# Reading a minibinder's interface with a DUF1027 protein

The surface our binder covers combines a helical stretch, neighbouring strands and loops, with aromatic side chains and several lysines on display. It belongs to a DUF1027 domain-containing protein from Mycoplasmatota, and the binder is a helical miniprotein of 63 residues. Every structure and outcome here is computed; none is measured.

Target sequence: MIIETDFGNFELIKDYKEAFDLQLFIDKYVDVAFDRYTYLVGDMSSEKLRIKGFNSDPKSPNGFKRIPDYLSESCNFNCGYYILKRIKNND

Starting binder: NLSPEEEESNFMEIIVFLIDFLEKHAGDRAMVREFMGAFAQMPDDADVEEVKQSFLRIVEKRR

Folding the sequences together gives this model.
């Protein structure tokens, strides 16, 4: 599913327990915090939406390979969460 | 022989597959630990289908 916003387009590649809410995502999005990341993971582990960015460097401690560890640490895969992948134009 | 983009795409497919499994088995802490351990040992150029089969074998070994 493709998510279109004024700050970019994303593919929703994971949505567990219907965690994704478009308006809430838009309300919580902060360009200086998230624009640099290819992946955005939202989770409801503390009953409020938290968004964390992950880059595309497989060796980075903030890279996409750390997403499973993050979800394990946040709620042991036992809360609502989603994964968005930023769609890049072929410019 | 894979580009960085192809390796990333393959790995993300594996990650989503792993997460789908962990959602179904979240209450089984030993199984979650086994899946996470297998994922941590995966090579960067792992074959997606071989990895998926290895996760299925973990499930099949347990009763």
């Amino acid at each position: 599913m493709i998510i279109e916003t004024d700050f970019g387009n994303f593919e929703l590649i994971k949505d567990y327990k219907e965690a994704f809410d478009l308006q809430l995502f838009i309300d919580k999005y902060v360009d200086v915090a998230f624009d640099r990341y290819t992946y955005l993971v939202g989770d409801m582990s503390s009953e409020k939406l938290r968004i964390k960015g992950f880059n595309s460097d497989p060796k980075s401690p903030n890279g996409f390979k750390r997403i499973p560890d993050y979800l394990s640490e946040s709620c042991n895969f036992n809360c609502g969460y989603y994964i968005l992948k930023r769609i890049k134009n072929n410019d | 022989n894979l580009s960085p983009e192809e390796e990333e795409s393959n790995f993300m497919e594996i990650i989503v597959f792993l997460i789908d499994f962990l959602e179904k088995h979240a209450g089984d802490r030993a199984m979650v630990r086994e899946f996470m351990g297998a994922f941590a040992q995966m090579p960067d150029d792992a074959d997606v289908e071989e990895v998926k089969q290895s996760f299925l074998r973990i499930v099949e070994k347990r009763r």

The binder's first helix makes most of the contacts, joined by M36 and F39 on its second helix and D44 in a loop. Each variant is made from the best design so far, the incumbent, and judged against it.

## 1. I15M

Does I15M improve the fit to the target? No, predicted binding worsens.

Binder I15, midway along the first helix, rests on the target's F64 and P68. Methionine keeps P68 but trades F64 for target I67. Meanwhile, binder L18 leaves P68, and binder A26 loses its backbone hydrogen bond to target N76. The longer side chain may disturb how the helix sits.

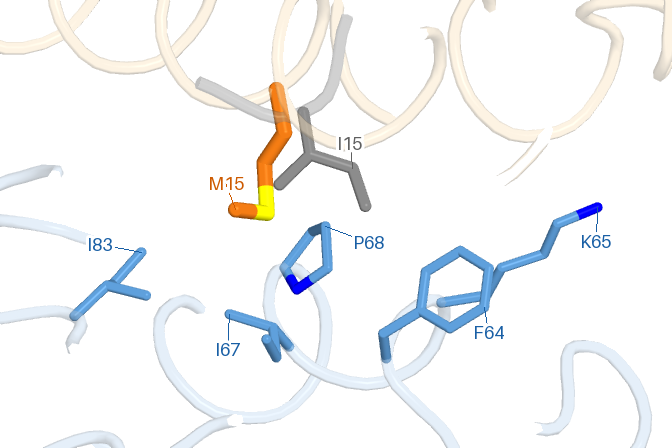
I15M, with the old side chain in gray, the new in orange, and target residues including F64, I67 and P68 in blue. Here and below, any dashes link polar atoms that lie close in one sampled model; the text goes by what most predictions agree on, which may be fewer bonds.

## 2. E8S and M12I

Would we regret ordering E8S with M12I? Probably; modelled binding gets worse.

Both sit on the first helix. Serine still hydrogen-bonds to target Y39, as glutamate does, while isoleucine keeps Y39 but exchanges target F64 for I13. The lost charge or the altered packing could be responsible; this pair cannot tell us which.

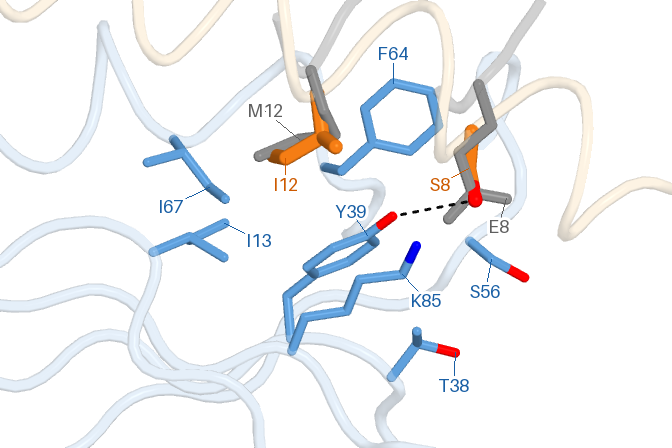
E8S and M12I beside target I13, Y39, S56 and F64.

## 3. E8F and F11D

What is your verdict on E8F with F11D: tighter, looser or the same? Looser, by prediction.

Phenylalanine at binder position 8 gives up the hydrogen bond to target Y39 and touches only S56. One turn along, aspartate still meets target F64 and K65, but forms no salt bridge. A lost hydrogen bond and a charge beside an aromatic ring are both plausible costs.

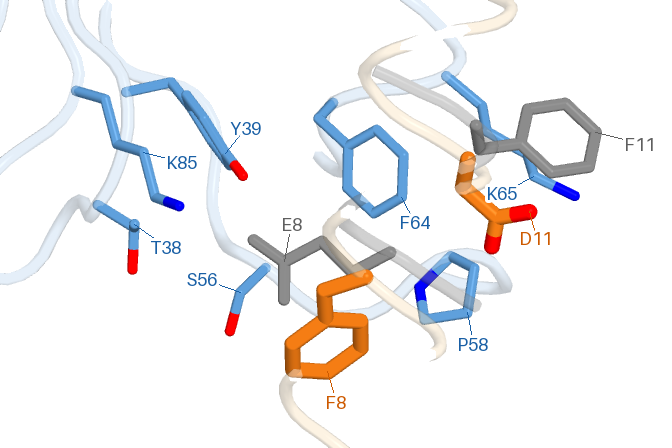
E8F and F11D with target Y39, S56, F64 and K65.

## 4. F11M and I19L

Does the variant with F11M and I19L bind less or more avidly than the incumbent? More avidly, the prediction says, and both swaps carry forward.

Methionine preserves the contacts with target F64 and K65. Further along the first helix, leucine keeps target F77 and Y81 and adds K14 and L71, suggesting that its branching suits this largely hydrophobic patch. Binder D44 also gains target P58 and a salt bridge to K59. Neither swap can claim the credit alone.

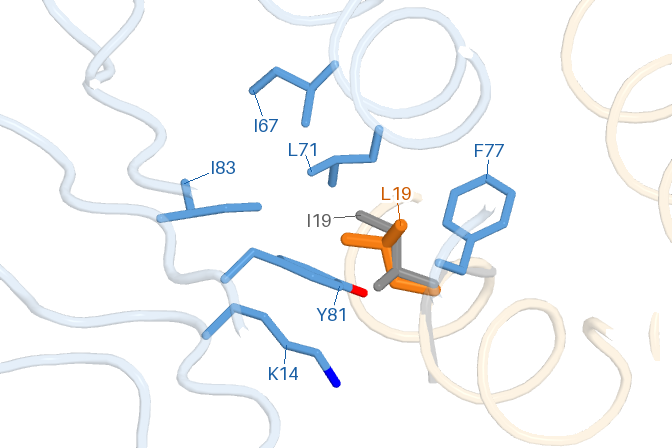
I19L among target K14, L71, F77 and Y81.

## 5. E8K and D44E

If we swap in E8K and D44E, does the binder hold on any differently? Yes, its predicted hold weakens.

Lysine reverses the charge at binder position 8 and loses target Y39, keeping only F64. In the binder's loop, the longer glutamate retains the salt bridge to target K59 but loses K65 and P58. Each swap sacrifices a polar interaction, so either could matter.

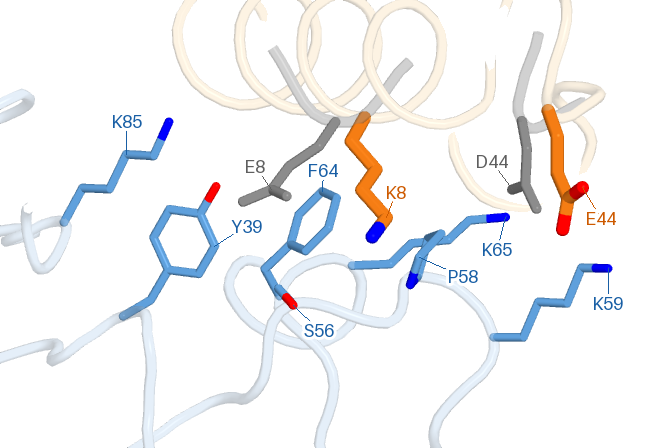
E8K and D44E with target Y39, P58, K59, F64 and K65.

## 6. E23K

Would you expect E23K to destabilise the complex? Yes, the complex is predicted to be less stable.

Binder E23, late in the first helix, forms a salt bridge with target K14, hydrogen-bonds to Y81 and lies against Y16. Lysine keeps the Y16 contact, loses Y81 and brings a positive charge close to K14. Attraction has probably become repulsion.

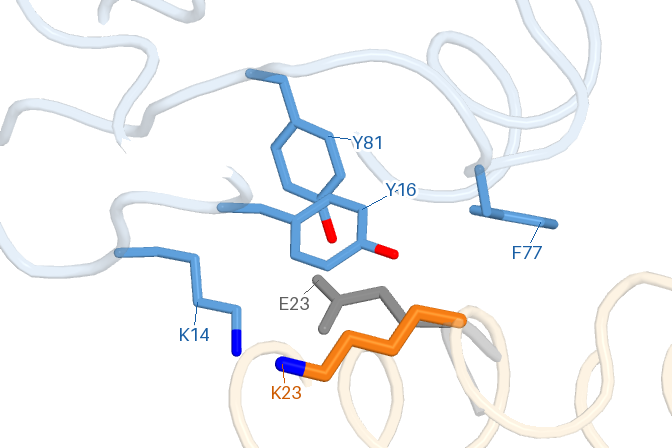
E23K beside target K14, Y16 and Y81.

## 7. M42V and R62Y

Do M42V and R62Y make a better partner for the target? Yes, computed binding improves, and this variant becomes the incumbent.

At binder loop position 42, methionine and valine alike only graze target K65. Position 62, on the third helix, makes no lasting contact with either side chain. Binder F39 even loses its contact with K65, so the contacts do not explain the gain.

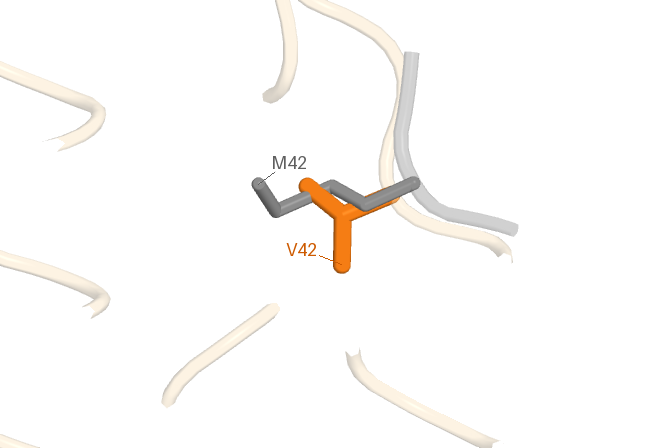
M42V, with no target residue near enough to be drawn.

## 8. L19W and D44I

Is L19W with D44I an order we would regret? Very likely; predicted binding is far worse.

Tryptophan keeps leucine's target partners, adds I67 and I83, and hydrogen-bonds to Y81. Yet binder E23 stops packing against Y81, which may signal crowding. Isoleucine at binder position 44 also forfeits the salt bridges to target K59 and K65. Extra contacts need not make a better interface.

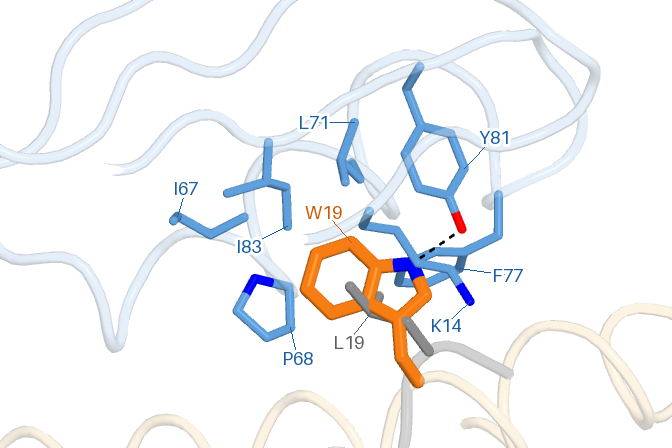
L19W among target I67, L71, F77, Y81 and I83.

## 9. L19V and M36L

Tighter, looser or the same with L19V and M36L? The modelled binding is looser.

The shorter valine touches target K14 and F77 but no longer reaches L71 or Y81. On the binder's second helix, leucine at 36 keeps target P68 and loses D69. Both swaps shorten a side chain's reach, and either may leave the packing incomplete.

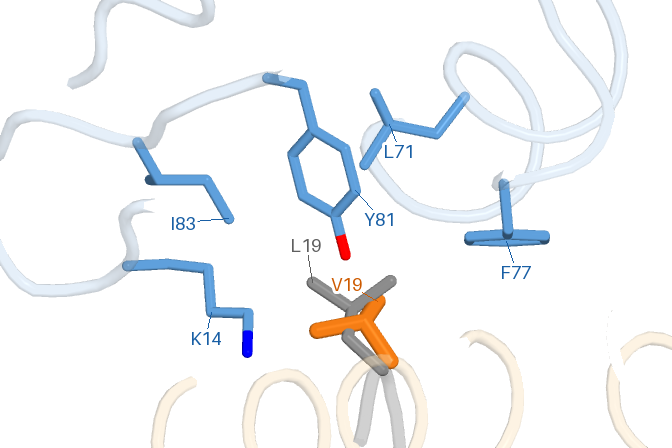
L19V with target K14, L71, F77 and Y81.

## 10. M11L

Would you say M11L binds less or more avidly than the incumbent? About equally, by prediction, so methionine stays.

Leucine covers the same target residues, F64 and K65, and adds P58. This first-helix position appears to accept either hydrophobic side chain.

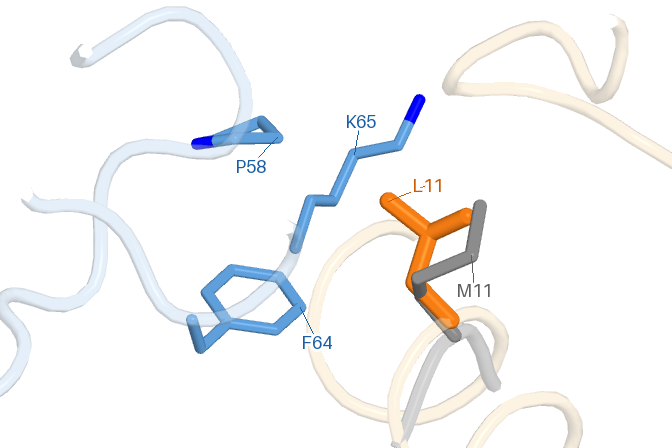
M11L beside target P58, F64 and K65.

## 11. E8D

Does E8D change the binder's grip? Yes, the computed grip loosens.

Aspartate preserves the charge but is one carbon shorter. It still touches target F64, while losing both the hydrogen bond and the packing with Y39. With binder position 8 changed on its own, we can infer that negative charge is not enough and that reach probably matters.

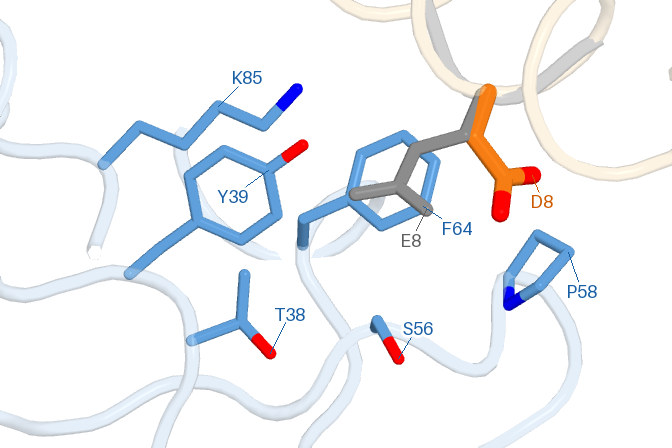
E8D beside target Y39, S56 and F64.

## 12. D20N

Should D20N destabilise the complex? No, predicted stability stays about the same, and the incumbent keeps aspartate.

Binder D20, on the first helix, forms a salt bridge with target K14, and asparagine replaces it with a hydrogen bond. A neutral partner may suffice because binder E23 still pairs with that lysine.

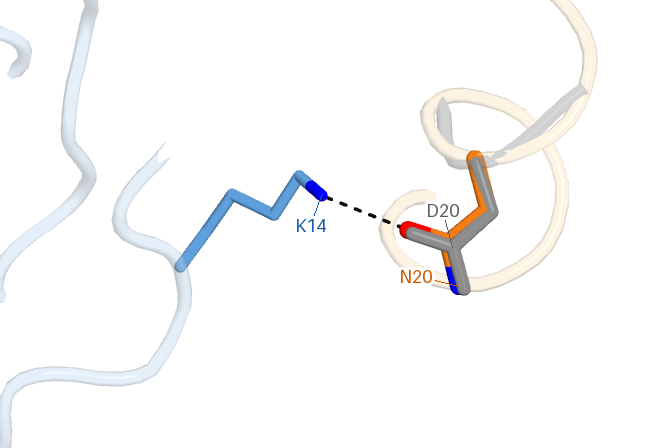
D20N with target K14.

## 13. I15M

Does I15M improve complementarity on the present incumbent? No, modelled binding is far worse.

This time methionine keeps both of isoleucine's target partners, F64 and P68, and adds K65 and I67. But binder L18 again loses P68, and binder L19 loses target L71. In both backgrounds, methionine seems to fit at its neighbours' expense.

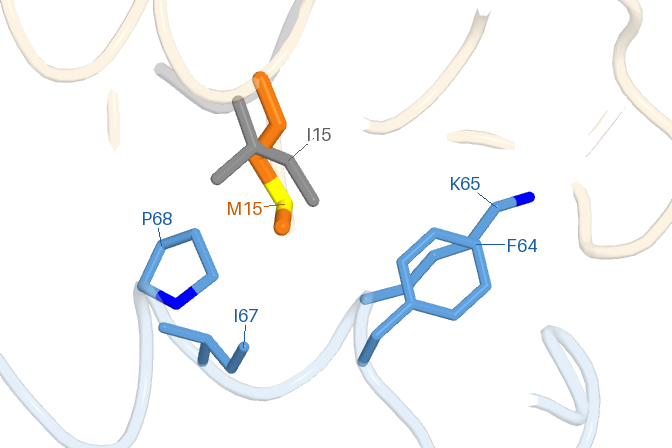
I15M among target F64, K65, I67 and P68.

## 14. I15F and L19W

Would ordering I15F with L19W be cause for regret? Probably; binding is predicted to fall sharply.

Phenylalanine keeps target P68 but trades F64 for K65, while tryptophan spreads onto target K14, I67, P68 and I83 and leaves Y81. Binder L18, E23 and D44 each lose a packing contact. Two large rings on one helical face may be more than this surface can accommodate.

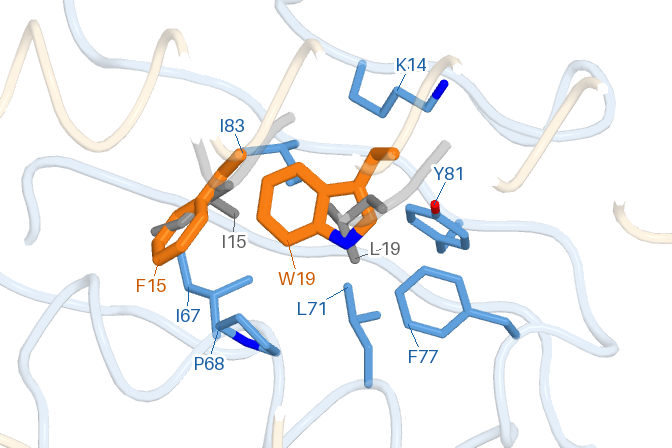
I15F and L19W with target I67, P68, L71, F77 and Y81.

## 15. L22R

Your verdict on L22R: tighter, looser or unchanged? Looser, in the prediction.

Binder L22, late in the first helix, leans on target F77. Arginine keeps that contact and hydrogen-bonds to target S72, but binder L19 loses F77 while gaining P68. The new bond apparently does not repay the altered packing or the charge placed by a hydrophobic patch.

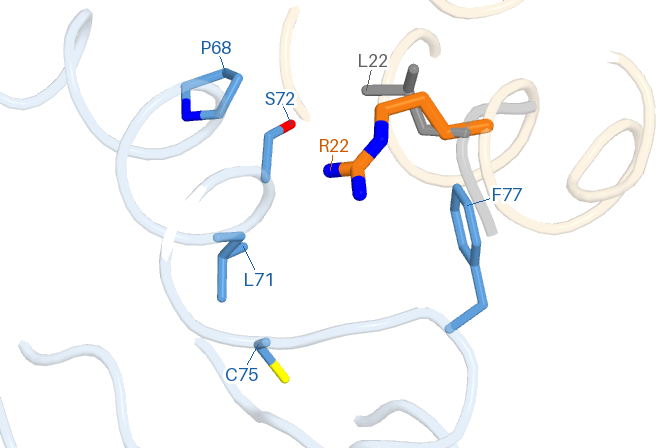
L22R beside target P68, S72 and F77.

## 16. F21L

Does the F21L variant bind less or more avidly than the incumbent? More avidly, as modelled, so the swap is kept.

Neither side chain at this first-helix position touches the target consistently, and the only contact change is that binder L19 loses target Y81. An effect within the binder is possible, but the contacts leave the gain unexplained.

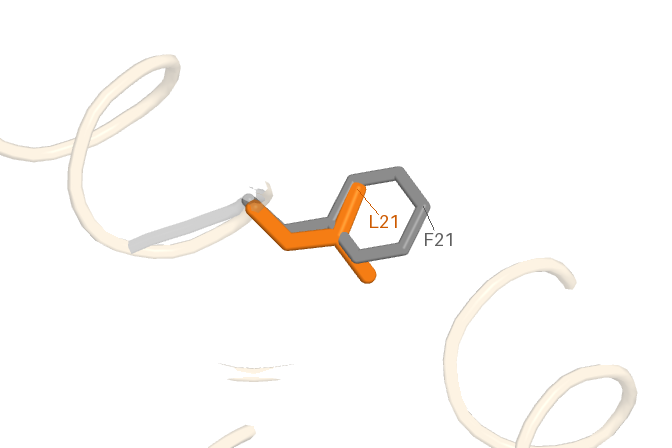
F21L, with no target residue close enough to show.

## What does this target want from a binder?

The best design carries F11M, I19L, F21L, M42V and R62Y. Its predicted binding is far better than the start's, and its interface is modelled with confidence.

Final binder: NLSPEEEESNMMEIIVFLLDLLEKHAGDRAMVREFMGAFAQVPDDADVEEVKQSFLRIVEKYR

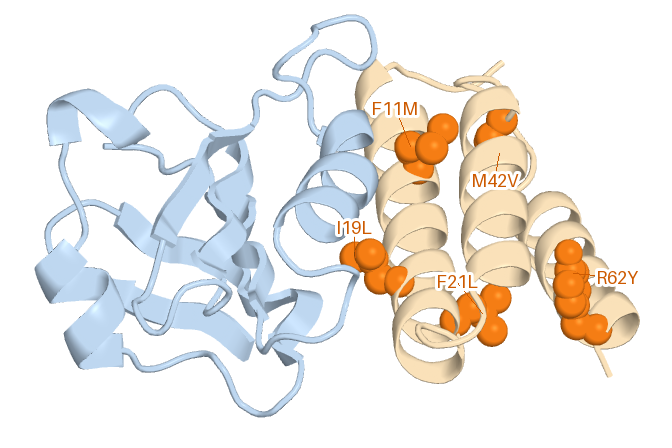
The whole final complex, with the target pale blue, the binder pale orange, and side chains that differ from the start as orange spheres.

The predictions favor a helical face of medium-sized hydrophobic side chains. Binder M11, M12 and I15 cover target F64; binder I15, L18 and L19 meet target P68, supported by M36 and F39 from the second helix; and binder L19 and L22 lie against target F77. Position 11 takes methionine or leucine, and position 15 does best with isoleucine. Leucine looks preferable at 19, although every swap there comes paired with another.

Around that face, the predictions favor acidic side chains of suitable length: binder E8 for target Y39, binder E23 for target K14 and Y81, and, less certainly, binder D44 for target K59 and K65. Binder position 20 tolerates a neutral amide. The binder's L21, V42 and Y62 are worth keeping, though contacts do not account for them and the last two are only tested together.

They disfavor methionine at binder position 15, bulky aromatics at 15 and 19, positive charge at 22 or 23, and swaps at 8 that let go of target Y39. Above all, they suggest judging a new contact by what its neighbours give up to make room for it.